Designing a nanobody against a Streptomyces toxin-antitoxin protein

A lone tryptophan marks this binding site, on a helix near an accessible strand edge. The target is the cytotoxic translational repressor of a toxin-antitoxin stability system from Streptomyces jumonjinensis, and the binder is a nanobody. All structures and outcomes here are computed rather than measured, so real binding may differ.

Target sequence: MTWRVIIPTDFQQRIWDLPPGPRSALHDFVAERLRIDPHAATSPYGQDPGGPVQVRTAAVGPLITAWIVSAKSGDITLVELVHAG

Starting nanobody: QVQLVESGGGLVQAGGSLRLSCAASGRTDDIEMVGWFRQAQGKEREFVATISWGGGKTYYTNSVKGRFTISRDDATNTVYLQMNSLKPEDTAIYYCAASNVVLGSGQILEDFADYWGQGTQVTVSS

This is the structural model for those sequences.
């Protein structure tokens, strides 16, 4: 099953403004891990009871990211991006 | 793996038209967006136009809006860029690019373009 990764408009400028290293790391994470196996690539947010739509997080180098992973639609949507540096 | 091959470039007088083609082959089922970039000599590569792989949604940079039309032939996995009312400033190498990611603005970010063609030269004489 191939997941569809969605980067909403409001995050594209924020990604564009990242330094090249973190921006490249985010791309590699998405291309090589997240869209392949999102549950292996991320951790549950909080105490997740399980279900078809989950909030999940991942650290990607200096980035803290959060995603909505929907098994109903097959979509993975970026919902938080924080650059700790 | 996805391969993108451009064709249709050439020399044309100002006010003229060209149609560029981008044939996609390989594992095209993972493609979400296809588009065109261009690079004029001595300048950075810039985004031109995008179409969703499903063919329904298009986006254009402002300088080509109304003059260029992007389209897709689903039967042949080929994306076209119809370029009308060409100007000398449209002179560039035009690259086809594809992304595995849905980008909400419609613009493919260059760093998120997963596959690139070899480029085809478009030269517009005054």
């Amino acid at each position: 099953m191939t997941w569809r990764v969605i980067i909403p408009t409001d995050f594209q400028q924020r990604i564009w403004d990242l330094p090249p290293g973190p921006r490249s790391a985010l791309h590699d994470f998405v291309a090589e891990r997240l869209r392949i196996d999102p549950h292996a690539a991320t951790s549950p947010y909080g105490q997740d009871p399980g279900g078809p739509v989950q909030v999940r997080t991942a650290a990607v180098g200096p980035l803290i990211t959060a995603w909505i992973v929907s098994a109903k639609s097959g979509d993975i949507t970026l919902v938080e991006l924080v650059h700790a540096g | 793996q996805v391969q993108l091959v451009e064709s249709g470039g050439g020399l044309v007088q100002a006010g003229g038209s060209l149609r560029l083609s981008c044939a996609a082959s390989g594992r095209t089922d993972d493609i979400e967006m296809v588009g065109w970039f261009r690079q004029a000599q001595g300048k950075e590569r810039e985004f031109v136009a995008t179409i969703s792989w499903g063919g329904g949604k298009t986006y254009y940079t402002n300088s080509v809006k109304g003059r260029f039309t992007i389209s897709r032939d689903d039967a042949t996995n080929t994306v076209y860029l119809q370029m009308n009312s060409l100007k000398p400033e449209d002179t560039a190498i035009y690259y086809c690019a594809a992304s595995n990611v849905v980008l909400g603005s419609g613009q493919i970010l260059e760093d998120f373009a997963d596959y690139w063609g070899q480029g085809t030269q478009v030269t517009v004489s005054s």

Numbering is sequential along each chain, not by an antibody scheme. In the starting model, the binder's CDR3 loop pairs its backbone with target V5 and I7, turns beside target T9 and Q12, and lays hydrophobic side chains against the helices. There, binder L109 meets target I15 and the tryptophan, W16. The CDR1 loop reaches target R4 and R35. Every edit is in the binder, and each trial is compared with the incumbent, the best design so far.

1. What happens when S105Y+G106A enlarges two small residues in the CDR3 turn? Predicted binding is greatly reduced. Binder S105 originally hydrogen bonds to target T9 and Q12, while G106 only grazes that glutamine. The variant has no reliable placement, so crowding of the turn is just one possible reason.

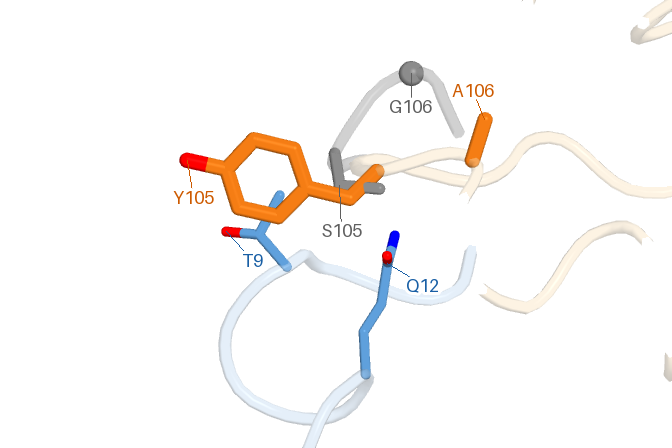
S105Y+G106A near target T9 and Q12, with old side chains in gray, new ones in orange and target residues in blue. Dashes in these pictures mark polar contacts in a single prediction; a bond that most other predictions lack is treated as absent in the text.

2. How does D30L+S105Q fare, removing a CDR1 charge and lengthening a polar side chain in the turn? It is predicted to be strongly deleterious. Leucine cannot keep the salt bridge from binder D30 to target R35, and glutamine may overshoot serine's hydrogen bond to target Q12. The new contacts are uncertain.

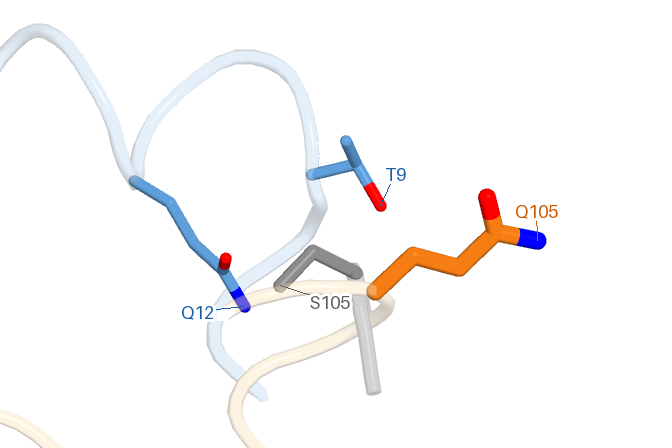
S105Q beside target T9 and Q12.

3. What does V102D+G104I do to the stretch of CDR3 along the target's strand? The pair is predicted to be severely damaging. Binder V102 and G104 provide the backbone pairing, and the valine also rests against target R4 and I6. No dependable pose emerges, but aspartate, charged and a poor strand former, plausibly weakens this arrangement.

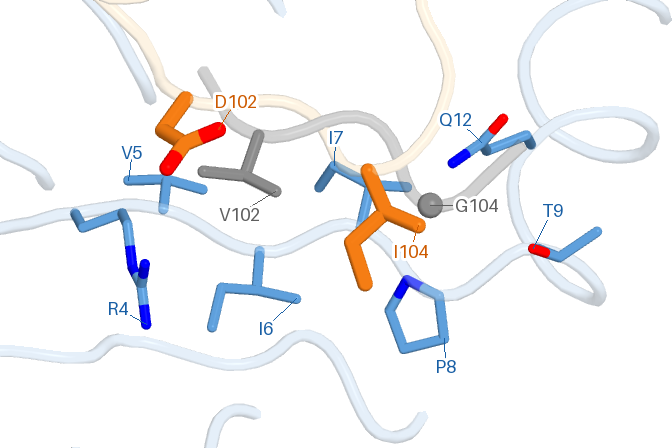
V102D+G104I with target R4 through T9 and Q12.

4. Farther along CDR3, what follows from Q107A+D111Y? Predicted binding falls sharply. Binder Q107 bonds to target Q12 through its backbone, which alanine could also do. Binder D111, however, forms a salt bridge with target R23 that tyrosine cannot supply. Lost charge pairing is a reasonable guess, though the variant's position is unresolved.

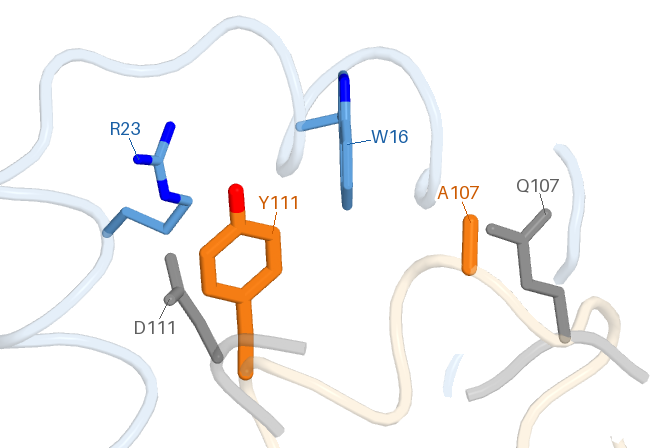
Q107A+D111Y with target W16 and R23.

5. What if L103G+F112M trims two hydrophobic residues of CDR3? The effect is predicted to be highly deleterious. Binder L103 lies against target I7 and Q12, and binder F112 nestles among target I7, I15, L26 and H27. Glycine and a flexible methionine probably bury less of this surface, although the model cannot place the variant securely.

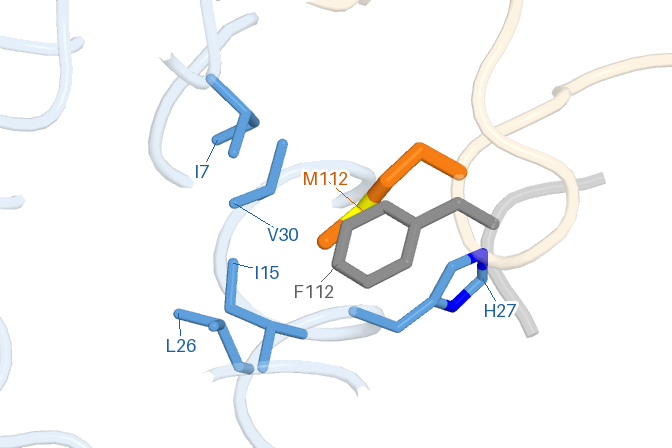
F112M among target I7, I15, L26, H27 and V30.

6. How does the turn respond to the large nonpolar side chains of G104F+S105M? Predicted binding is reduced. Both original residues hydrogen bond to target T9 and Q12, and methionine lacks serine's hydroxyl. With no trustworthy pose, that loss cannot be separated from the added bulk.

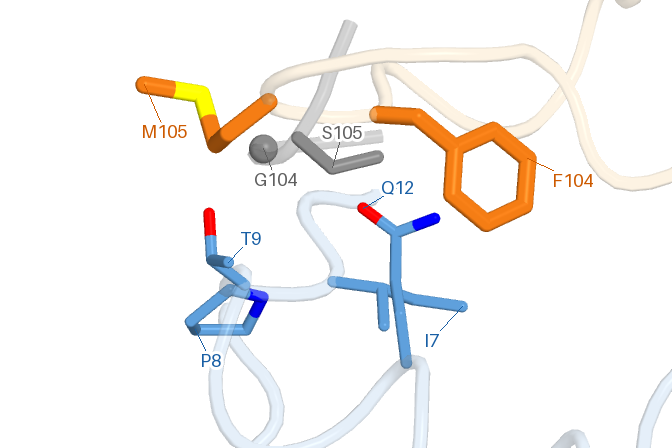
G104F+S105M laid onto the incumbent's pose, with target I7, P8, T9 and Q12.

7. What comes of making CDR3 less polar with Q107M+D114Y? It is predicted to be very damaging. In the incumbent, the backbone of Q107 bonds to target Q12, and binder D114 bonds to target H27. Tyrosine may be too long to serve the histidine as aspartate does, but the variant's contacts remain unknown.

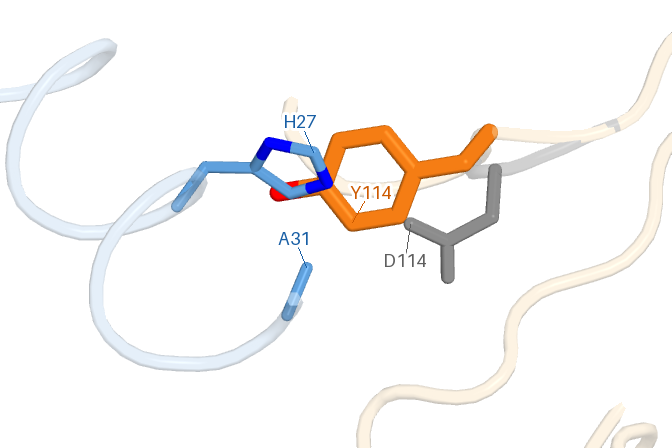
D114Y overlaid on the incumbent's pose, near target H27 and A31.

8. Where CDR3 faces the helices, what does D111S+F112M change? Predicted binding is much reduced. Serine gives up the charge that pairs with target R23, and methionine gives up the ring that fits against target I15, L26 and H27. Either loss could explain why no convincing complex is modelled.

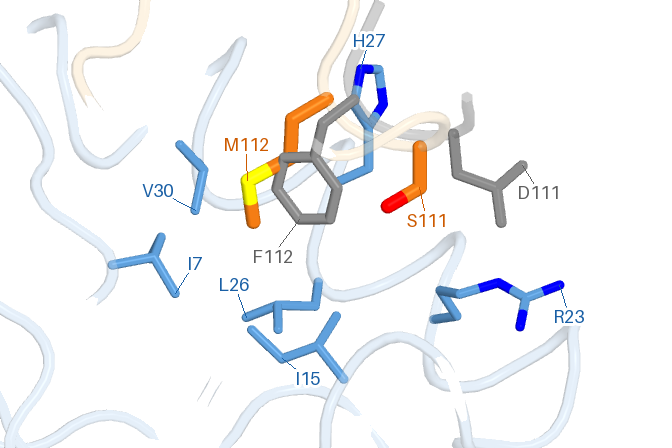
D111S+F112M with target I7, I15, R23, L26, H27 and V30.

9. How do the longer side chains of V102L+L103R suit the strand edge? They are predicted to be strongly deleterious. The original pair covers target R4, I6, I7 and Q12. The new arrangement is unclear, but leucine favors strands less than valine does, and arginine would bring charge near the nonpolar target I7.

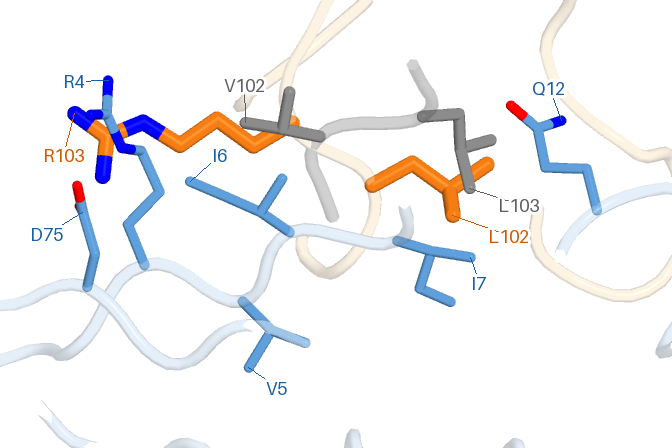
V102L+L103R laid onto the incumbent's pose, with target R4 through I7, Q12 and D75.

10. What about V102D+G104V, which repeats the aspartate with a smaller partner than isoleucine? Predicted binding again drops steeply. The incumbent's backbone pairing with target V5 and I7 gives way to an uncertain pose. The shared aspartate is a suspect, but both trials also put a beta-branched residue, one that forks next to the backbone, at binder position 104.

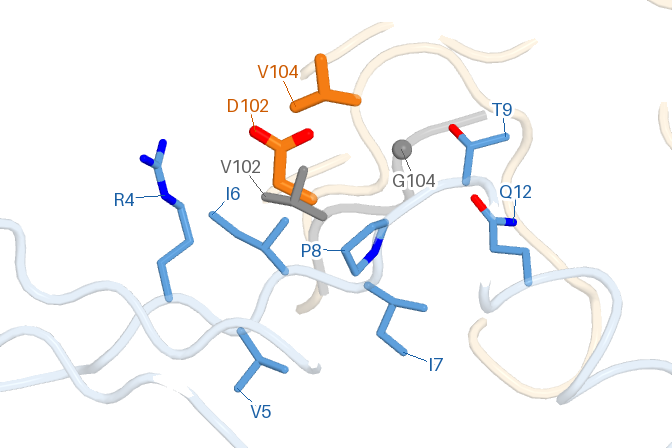
V102D+G104V overlaid on the incumbent's pose, with target R4 through T9 and Q12.

11. What results when L103Y+S105Y places two tyrosines around the turn? The combination is predicted to be severely damaging. Binder L103 normally covers target I7, while binder S105 bonds to target T9 and Q12. S105Y also appears in the first trial, which suggests a poor fit there, but without a firm pose L103Y cannot be judged.

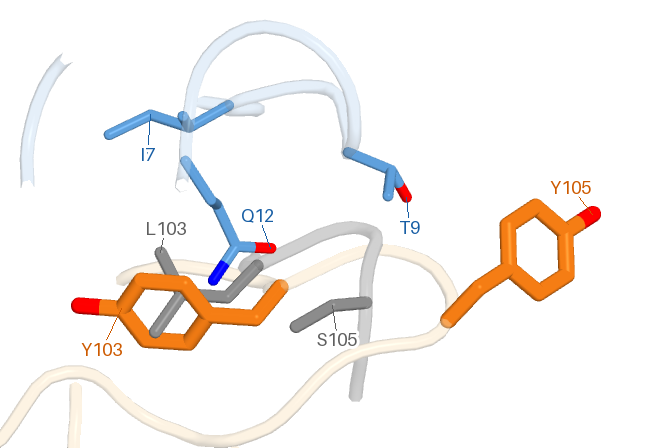
L103Y+S105Y laid onto the incumbent's pose, beside target I7, T9 and Q12.

12. How does CDR3 take a proline and a leucine in V101P+S105L? The pair is predicted to be deleterious. Binder V101 sits against target V5 and I7, just before the paired backbone. Proline might distort that stretch, and leucine cannot make serine's side-chain hydrogen bond to target Q12. The modelled complex is too doubtful to confirm either idea.

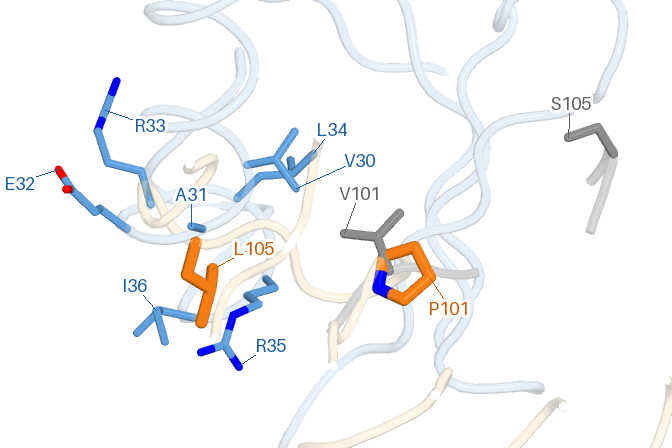
V101P+S105L overlaid on the incumbent's pose, with target V30 through I36.

13. What do the small hydroxyl side chains of N100T+V102S do early in CDR3? Predicted binding is reduced, so the starting design remains the incumbent. Binder N100 leans on target R35, and binder V102 on target R4 and I6. Serine probably covers the strand less well than valine, though the replacements cannot be located reliably.

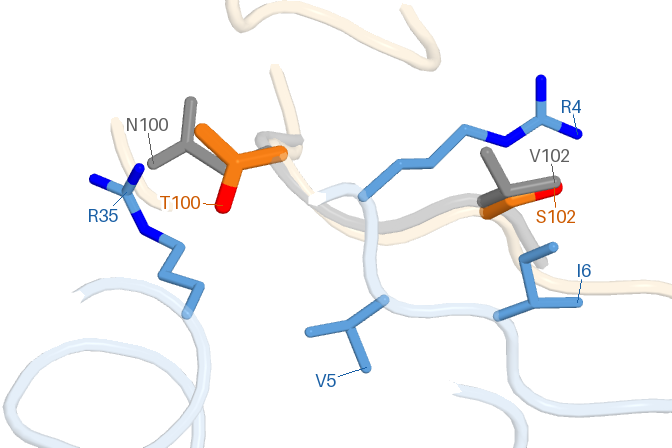
N100T+V102S with target R4, V5, I6 and R35.

14. What happens when E32Q+Q107V neutralizes a CDR1 acid and puts a branched residue after the CDR3 turn? Predicted binding is greatly improved, and both edits pass into the new incumbent. Binder Q32 still rests on target R4, and binder V107 keeps the backbone bond to target Q12, while binder F112 loses contact with target I7. These contacts do not explain the gain. Valine may steady the loop, or the lost charge may help, but neither edit is tested alone.

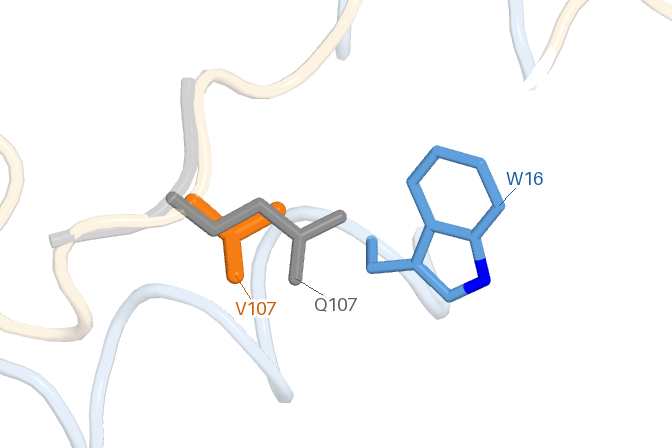
Q107V near target W16.

15. How does this incumbent respond to V101I+G106K, which enlarges two CDR3 residues? The change is predicted to be highly damaging. Binder V101 lies against the target's strand, where an extra carbon may not fit. Binder G106 hardly reaches target Q12, but glycine may allow a bend that lysine resists. No reliable pose is available to decide between these readings.

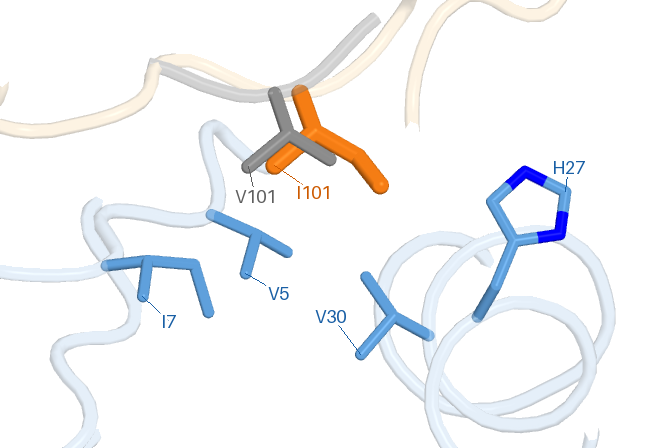
V101I among target V5, I7, H27 and V30.

16. What does V107I+D114T do, adding a carbon at one CDR3 position and removing a charge at another? Predicted binding is sharply reduced. Isoleucine could in principle keep valine's backbone bond to target Q12, whereas threonine may miss aspartate's bond to target H27. The pose is unsettled, and the extra bulk could matter too.

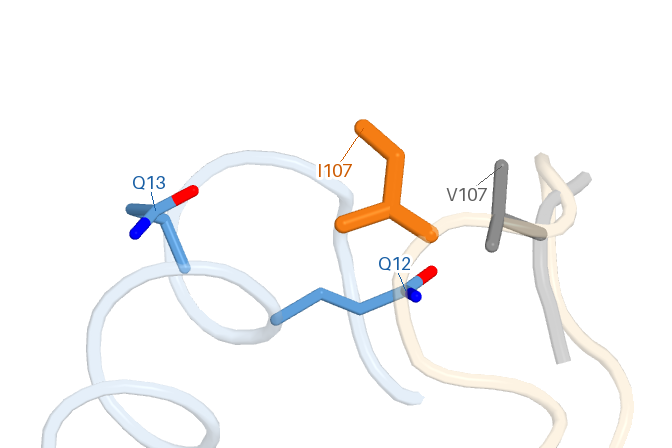
V107I laid onto the incumbent's pose, beside target Q12 and Q13.

17. How does V107L+D111E fare, lengthening two CDR3 side chains while keeping their character? It is predicted to be strongly deleterious. Binder V107 bonds to target Q12, and binder D111 pairs with target R23. Glutamate retains the charge, so the trouble may lie in its reach or in leucine's effect on loop shape. The new contacts cannot be read with confidence.

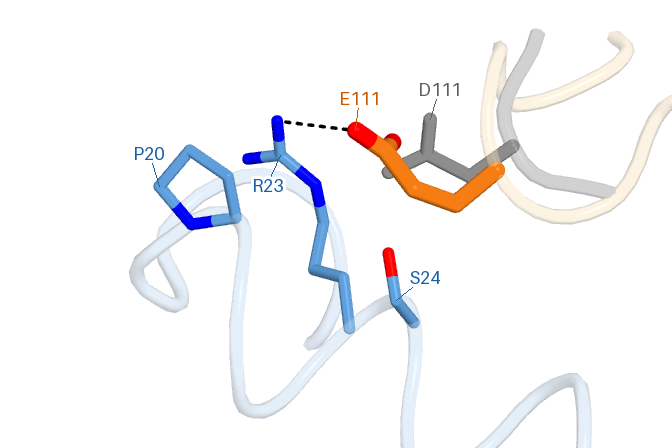
D111E with target P20, R23 and S24.

18. What follows when L103F+G104E brings a ring and an acid to the strand edge? The pair is predicted to be strongly advantageous and joins the incumbent. Binder F103 keeps leucine's contacts with target I7 and Q12. Binder E104 retains the backbone pairing with target I7 and now lies against target I6 and P8, but loses glycine's bonds to target T9 and Q12. Binder S105 settles against target T9 and drops its backbone bond to Q12 while keeping the side-chain one. Added packing plausibly outweighs the lost bonds, although the credit cannot be divided between the edits.

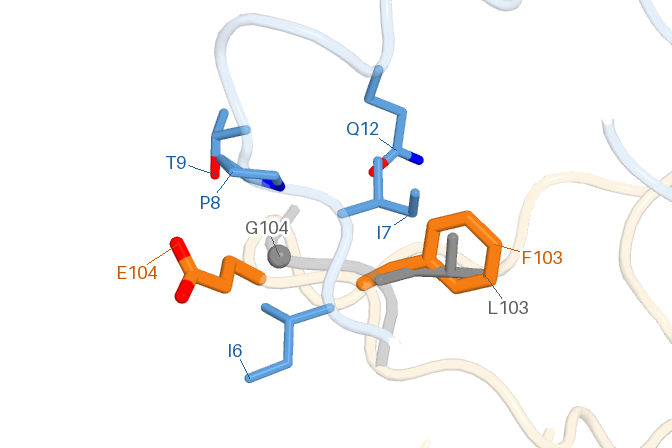
L103F+G104E with target I6, I7, P8, T9 and Q12.

The best design overall carries E32Q+L103F+G104E+Q107V. Its interface is confidently modelled, and its predicted binding is greatly improved over the start.

Final nanobody: QVQLVESGGGLVQAGGSLRLSCAASGRTDDIQMVGWFRQAQGKEREFVATISWGGGKTYYTNSVKGRFTISRDDATNTVYLQMNSLKPEDTAIYYCAASNVVFESGVILEDFADYWGQGTQVTVSS

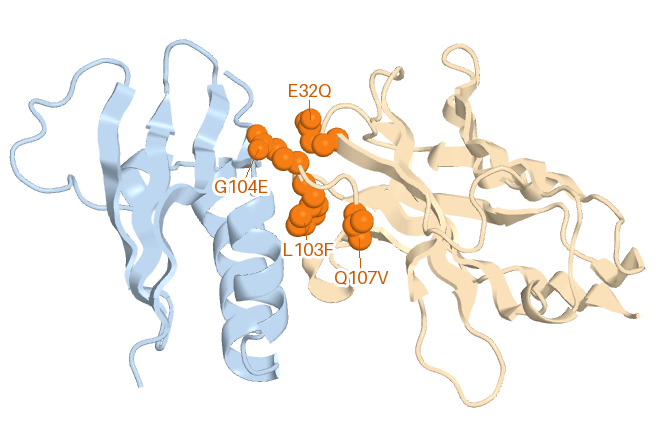
The whole final complex, with the target in pale blue, the binder in pale orange and side chains that differ from the start as orange spheres.

The predictions favor a CDR3 whose backbone pairs with target V5 and I7 through binder positions 102 and 104. Along this stretch they favor valines at 101 and 102, a hydrophobic phenylalanine at 103 and, alongside it, a glutamate at 104 that covers target I6 and P8. Glycine is therefore not required at 104. The preferred turn has a small hydrogen-bonding serine at 105, followed by glycine and valine.

Against the helices, the favored binder keeps hydrophobic L109 on target I15 and W16, and aromatic F112 on target I15, L26 and H27. Binder aspartates 30, 111 and 114 meet target R35, R23 and H27 respectively, while the binder's neutral Q32 and N100 rest on target R4 and R35.

The predictions disfavor variants that enlarge binder S105 or G106, replace V101, V102 or those aspartates, remove the F112 ring, or put glycine, arginine or tyrosine at 103. Variants with isoleucine, valine or phenylalanine at 104 also fare poorly. Because every trial changes two residues, these preferences describe combinations, and the role of any single edit remains an inference.